# Nanobody Variants Against a RelE/StbE Family Toxin

The target was an addiction module toxin of the RelE/StbE family from Balneolales.

Target sequence: MRIVWSPTSQRKINEIVDYISKDNVNAALALVEEFEKRVQHLKKHPRSGQMVPALNDEMVRQLVVQSNYLIIYEINKDHIDILTIRHARQDKEESEIKPE

Starting nanobody, numbered sequentially along the chain: AVQLQASGGGFVQPGGSLRLSCAASGFTDSSYQMGWFRQAPGKEREFVSYIFDFLDLIYYADSVKGRFTISRDNSKNTVYLQMNSLRAEDTATYYCAKRRRGGDFDDPADYPYWGQGTQVTVSS

Modelled complex:
């Protein structure tokens, strides 16, 4: 089962890596290694991530990486799509609709 | 068996260029973390460059930034080191190595697999 990284997911991980590398290159490497390890694990265990809350789709799941990041992925017949990466603690969890 | 084969060394004048190759075989991993190190006589082995083929994450030692370029052929287990603007201080035996997960990318102790070296000599 093959892993496909979407353009969005590639951009997101590159942004994260660049940000961390400015302060600590080995920390950025450790994060990339963990992303790669967790994604390779999906080849044999595609359902090992949790279903994304609020979605009614058993095929769209998430993995938590280093307690800080969520890998959002979709299980397809012959491949897994890595859809995006989100930062678990810096979410703008409420987008209040502001009057204006 | 796991093997790393470094090649492309030689004798070159200052300011010249060489391209090193490292062919890896016998690995079953789906991704590779590869490094180039060098060792001059009487000195300790030092870090030169690193590539993680996952997302092409690349780092260089400060002494070679802007002069050396590491790359990988996505269709082969081969890593290259293009060395430009060579200086006498670059004279060394160059080694390629493969890293397992964890540890630091620039620490030789974190590389369990090493190729035989290839000699680079920069002299007028």
């Amino acid at each position: 089962m093959r892993i496909v990284w979407s353009p969005t997911s590639q951009r997101k991980i590159n942004e994260i890596v660049d940000y961390i590398s400015k302060d600590n290159v080995n920390a950025a490497l450790a994060l990339v290694e963990e992303f790669e390890k967790r994604v390779q694990h999906l080849k044999k265990h595609p359902r090992s991530g949790q279903m994304v809350p609020a979605l009614n789709d058993e095929m769209v799941r998430q993995l938590v990486v280093q307690s800080n990041y969520l890998i959002i992925y979709e299980i397809n017949k012959d491949h897994i799509d890595i859809l995006t990466i989100r930062h678990a603690r810096q979410d703008k969890e409420e987008s209040e609709i502001k009057p204006e | 068996a796991v093997q790393l084969q470094a090649s492309g060394g030689g004798f070159v004048q200052p300011g010249g260029s060489l391209r090193l190759s490292c062919a890896a075989s016998g690995f079953t991993d789906s991704s590779y973390q590869m490094g180039w190190f060098r060792q001059a006589p009487g000195k300790e082995r030092e870090f030169v460059s690193y590539i993680f083929d996952f997302l092409d994450l690349i780092y260089y030692a400060d002494s070679v930034k802007g002069r050396f370029t590491i790359s990988r052929d996505n269709s082969k287990n081969t890593v290259y080191l293009q060395m430009n603007s060579l200086r006498a201080e670059d004279t060394a035996t160059y080694y390629c190595a493969k890293r397992r997960r964890g540890g630091d990318f620039d620490d030789p102790a974190d590389y369990p697999y090493w190729g035989q070296g290839t000699q680079v000599t920069v002299s007028s």

All structures and changes in binding were computed predictions, and none was measured in the laboratory.

## Mutant 1: S31→Y and F54→L

In the nanobody's CDR1, S31 hydrogen-bonded to target E36, while F54 in CDR2 lay against target W5, V32, F35 and E36. With S31→Y and F54→L, predicted affinity fell far below that of the start. No reliable binding arrangement emerged. Crowding at position 31 or lost aromatic surface at 54 could have been responsible.

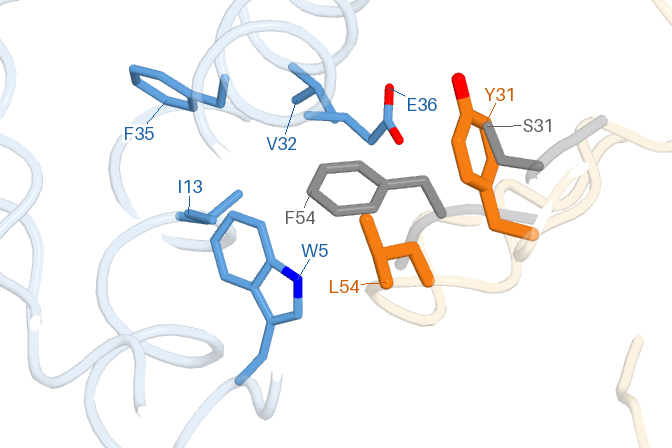
F54→L and S31→Y near target W5, V32, F35 and E36, with old side chains gray, new ones orange and target residues blue. In every panel, a dashed line is a polar contact in that particular model; only those that persist from model to model count as bonds in the text.

## Mutant 2: F52→L and R101→P

F52→L replaced a CDR2 ring touching target V32, E33 and E36. R101→P removed a CDR3 arginine that formed a salt bridge with target E36, hydrogen-bonded to the E33 backbone and touched K37. The mutant underperformed the start in silico. Its placement was uncertain, but leucine may have fitted less well, or proline may have distorted the loop.

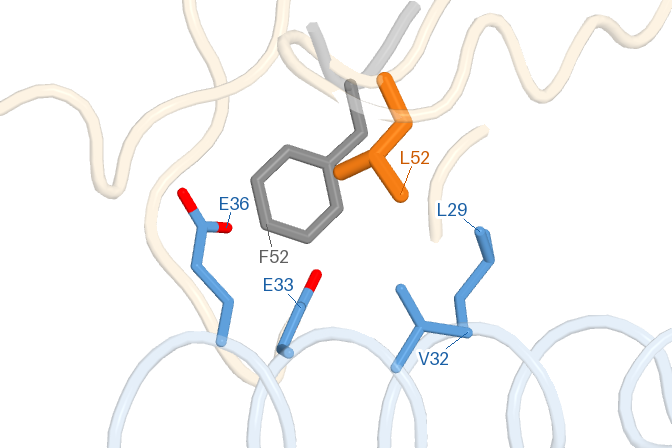
F52→L beside target L29, V32, E33 and E36.

## Mutant 3: F52→Y and F105→Y

F52→Y and F105→Y each added a hydroxyl to a contacting ring. F52 met target V32, E33 and E36, and F105 in CDR3 covered target V25, N26 and L29. This pair was predicted to bind more tightly and became the running best. Y52 still touched target V32 and E33 and now hydrogen-bonded to E36, while Y105 kept the old contacts, including a backbone hydrogen bond to target N26. Donating a hydrogen bond to a carboxylate plausibly helped, although neither mutation was tested alone.

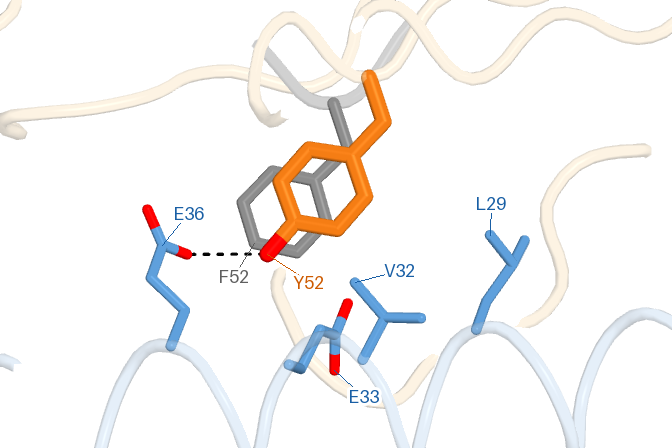
F52→Y with target L29, V32, E33 and E36.

## Mutant 4: R101→Y

R101→Y exchanged the arginine contacting target E33 and E36 for a neutral aromatic residue. The modelled interface deteriorated. Y101 touched target E33 and K37 and offered E36 a hydrogen bond in place of the salt bridge. Binder D53 now sat close to target E36, suggesting repulsion between the two acids.

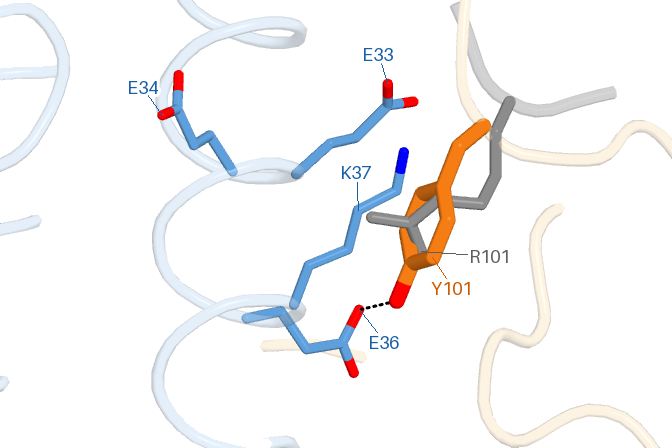
R101→Y among target E33, E34, E36 and K37.

## Mutant 5: Y50→I

Y50 in CDR2 rested on target L29. The single mutation Y50→I was expected to give a much weaker binder. The nanobody could no longer be placed with confidence. Isoleucine is hydrophobic too, so the reach or flat shape of tyrosine probably mattered.

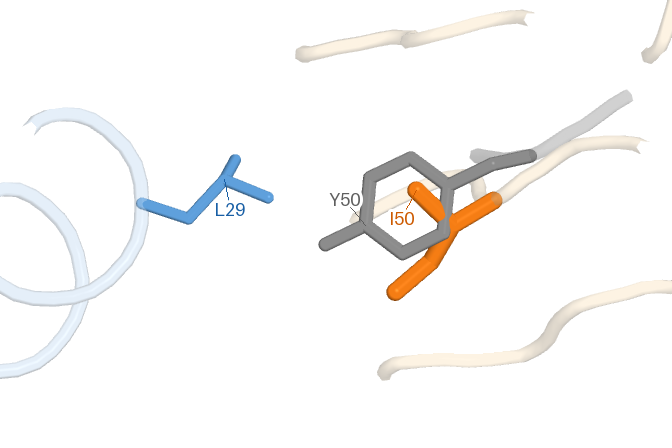
Y50→I next to target L29.

## Mutant 6: D53→T

D53→T neutralized a CDR2 residue that had no consistent contact with the target. Predicted affinity rose sharply, making this the running best. T53 made no consistent contact either, but binder F54 picked up target I13, binder L57 settled against target L29, and binder Y59 lost its hydrogen bond to target S21. Removing a negative charge near the target's acidic E33 and E36 may have eased repulsion and let the loop pack better.

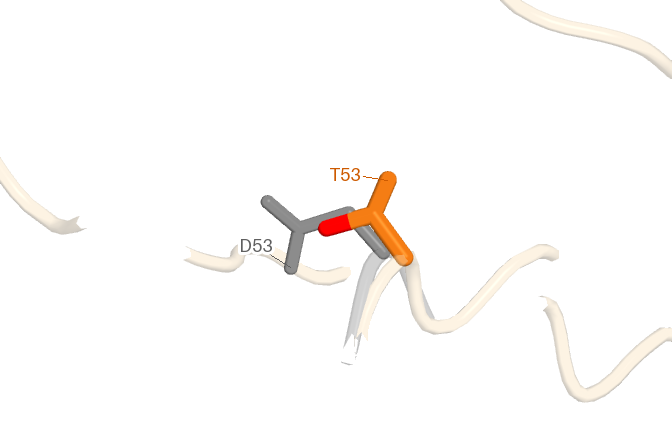
D53→T, with no target residue near enough to be drawn.

## Mutant 7: Q33→S and R101→P

Q33→S shortened a CDR1 residue hydrogen-bonded to target E33, and R101→P removed the salt bridge to target E36. The mutant was predicted to bind far more weakly than the running best. S33 had no lasting contact, and P101 only grazed target E33. Serine was probably too short to reach, and proline may also have strained CDR3.

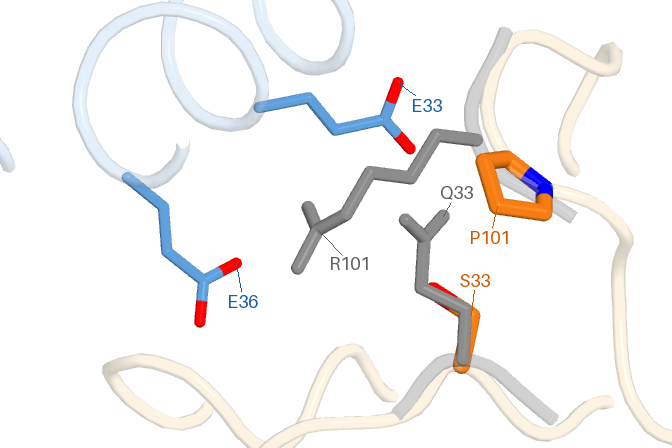
R101→P and Q33→S near target E33 and E36.

## Mutant 8: R101→A and D104→T

R101→A trimmed the arginine paired with target E36, while D104→T altered a CDR3 residue hydrogen-bonded to target N26. Predicted affinity was essentially unchanged, and the running best was retained. A101 still touched target E33 and T104 touched target N26, but both polar interactions were gone. Neither appeared essential, at least in this combination.

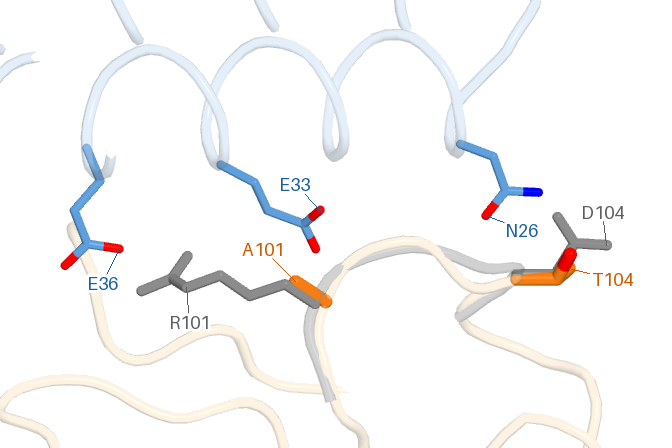
R101→A and D104→T with target N26, E33 and E36.

## Mutant 9: L55→A

L55→A cut back a CDR2 leucine lying against target Q10 and I13. In silico, the mutant underperformed. A55 made only glancing contact with target I13 and N14, suggesting that a methyl group was too small to cover this part of the helix.

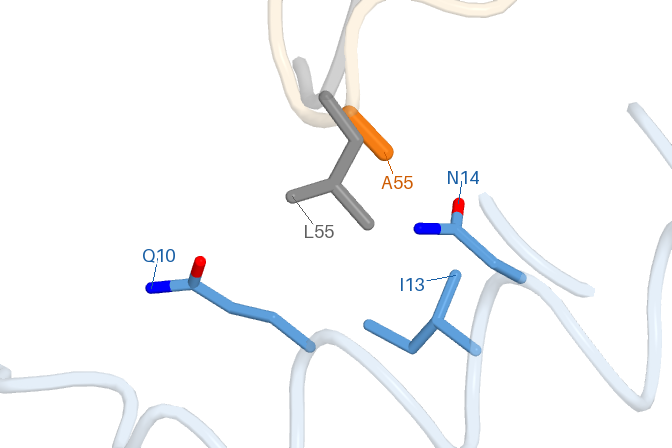
L55→A facing target Q10, I13 and N14.

## Mutant 10: R101→M and Y105→V

R101→M removed the charge paired with target E36, and Y105→V removed the ring spanning target V25, N26 and L29. The modelled interface deteriorated markedly. M101 still touched target E33. V105 kept its backbone hydrogen bond to target N26 but packed only against L29. Since mutant 8 had tolerated losing the salt bridge, the missing ring was the likelier cause.

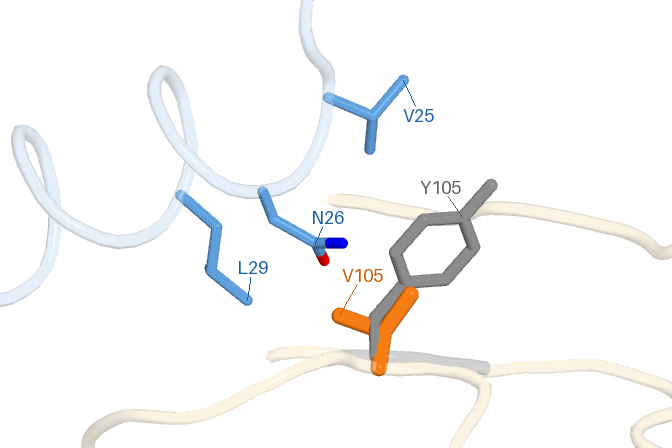
Y105→V beside target V25, N26 and L29.

## Mutant 11: Y59→H

Y59→H changed a CDR2 tyrosine that contacted target V25 and L29. Predicted affinity fell steeply. H59 retained target V25 but lost L29, so the smaller, more polar ring seemed a poor match for this hydrophobic patch.

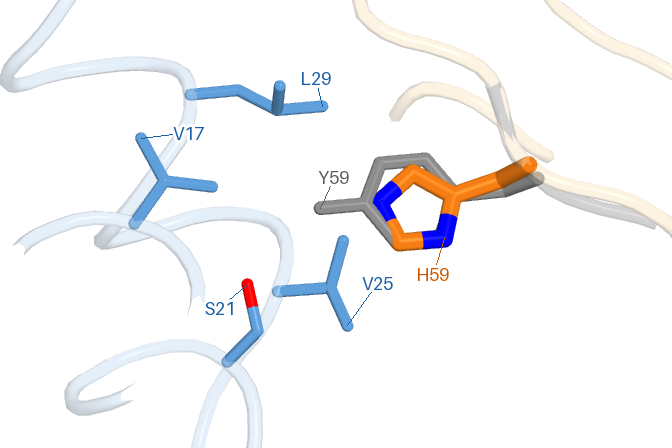
Y59→H near target V17, S21, V25 and L29.

## Mutant 12: Q33→Y and Y52→F

Q33→Y enlarged the residue hydrogen-bonded to target E33, while Y52→F removed the hydroxyl bonded to target E36. The result was expected to be a far weaker binder, and its position on the target was unresolved. Phenylalanine at 52 had been compatible with the starting complex, which cast more suspicion on a bulky tyrosine at binder position 33.

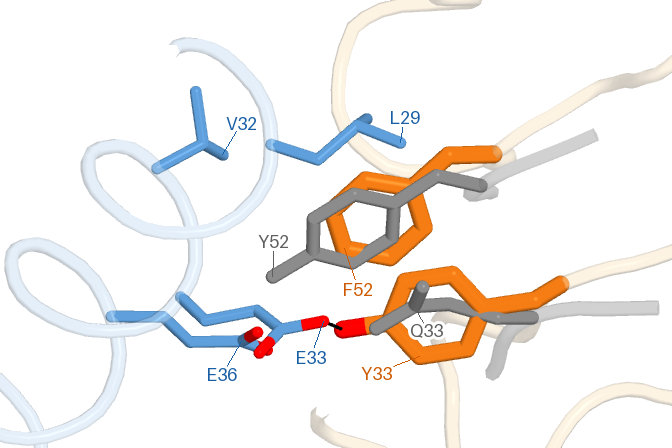
Y52→F and Q33→Y with target L29, V32, E33 and E36.

## Mutant 13: L55→I and G102→A

L55→I reshaped the side chain touching target Q10 and I13, and G102→A added a methyl group where the CDR3 backbone hydrogen-bonded to target E33. This mutant underperformed by a wide margin in silico. I55 touched target I13 and V32, and A102 kept the backbone bond. However, binder L57 lost target V32, and binder Y105 no longer packed against target N26. Either altered branching or reduced loop flexibility might have displaced these residues.

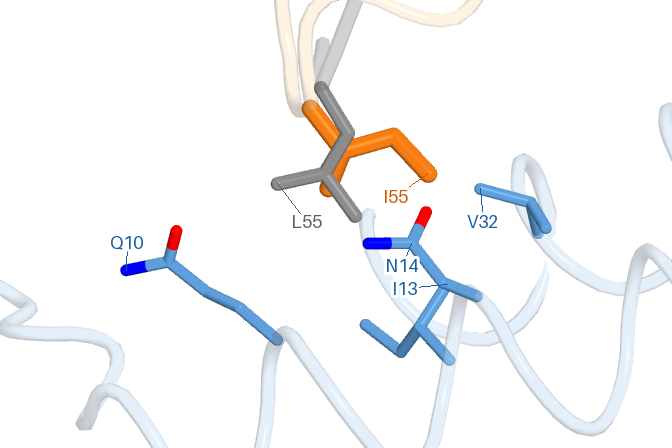
L55→I among target Q10, I13, N14 and V32.

## Mutant 14: F54→V and Y105→L

F54→V and Y105→L made two aromatic positions aliphatic. F54 had contacted target W5, I13, V32 and E36, and Y105 had covered target V25, N26 and L29. The pair was predicted to bind much more weakly. No dependable complex was obtained, perhaps because smaller side chains could not cover such broad patches.

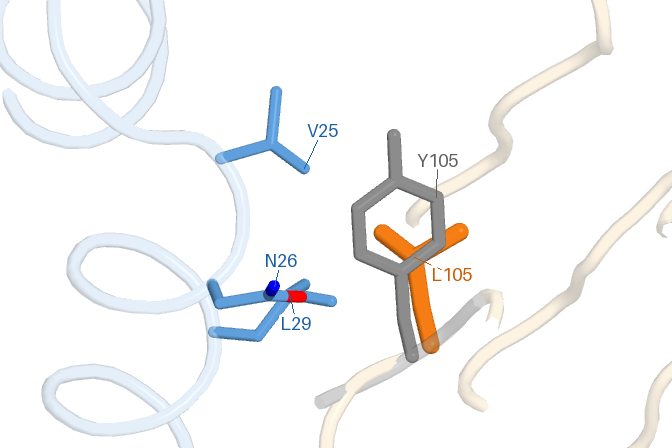
Y105→L alongside target V25, N26 and L29.

## Mutant 15: Y50→H and R99→Q

Y50→H altered the ring on target L29, and R99→Q removed a CDR3 salt bridge to target E33. A large fall in predicted affinity followed, and the new contacts were too uncertain to interpret. Given mutant 5, losing Y50 might have sufficed, though a contribution from position 99 could not be excluded.

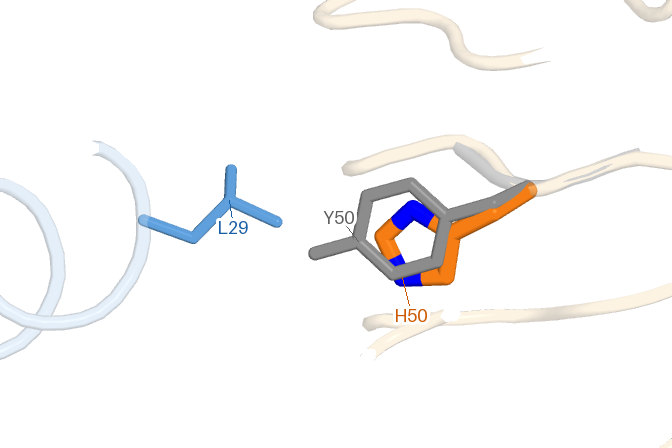
Y50→H near target L29.

## Mutant 16: R99→K and D107→N

R99→K swapped the arginine paired with target E33 for another basic residue, while D107→N neutralized a CDR3 acid with no consistent target contact. The modelled interface improved, and both mutations were kept. K99 only brushed target E33 and N107 made no stable contact, so the contacts did not explain the gain. Reduced negative charge may have helped, as proposed for D53→T.

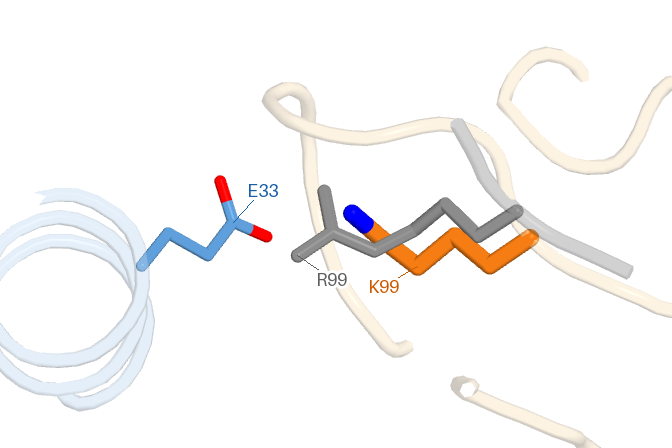
R99→K beside target E33.

## The overall best design

Mutant 16 ranked highest and was predicted to bind far more tightly than the start. It carried F52→Y, D53→T, R99→K, F105→Y and D107→N.

Final sequence: AVQLQASGGGFVQPGGSLRLSCAASGFTDSSYQMGWFRQAPGKEREFVSYIYTFLDLIYYADSVKGRFTISRDNSKNTVYLQMNSLRAEDTATYYCAKKRRGGDYDNPADYPYWGQGTQVTVSS

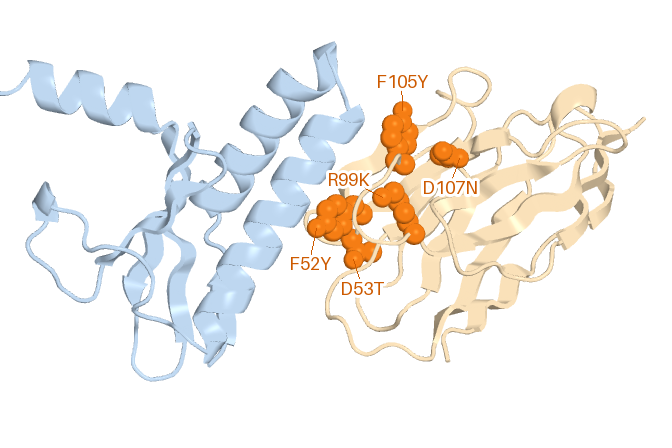
The final complex, with the target pale blue, the nanobody pale orange and side chains that differ from the start as orange spheres.

## What this target wants from a binder

The predictions favored large hydrophobic side chains over the target's W5, I13, V25, L29 and V32. The binder supplied aromatic rings at 50, 52, 54, 59 and 105, and leucines at 55 and 57. Single mutations supported Y50, L55 and Y59 directly, whereas the other rings were changed only in paired mutations and L57 was never varied.

Around target E33 and E36, the favored designs offered hydrogen-bond donors: S31, Q33, the Y52 hydroxyl and the G102 backbone. The Y105 backbone similarly engaged target N26. Salt bridges from binder positions 99 and 101 appeared dispensable in some combinations, as did the hydrogen bond from Y59 to target S21.

The predictions also favored a neutral residue over an acid at binder position 53, and possibly at 107, even without direct contact. They argued against shrinking the hydrophobic anchors and against tyrosine at 101. Paired mutations gave less certain warnings against proline at 101, replacing Q33, and combining isoleucine at 55 with alanine at 102.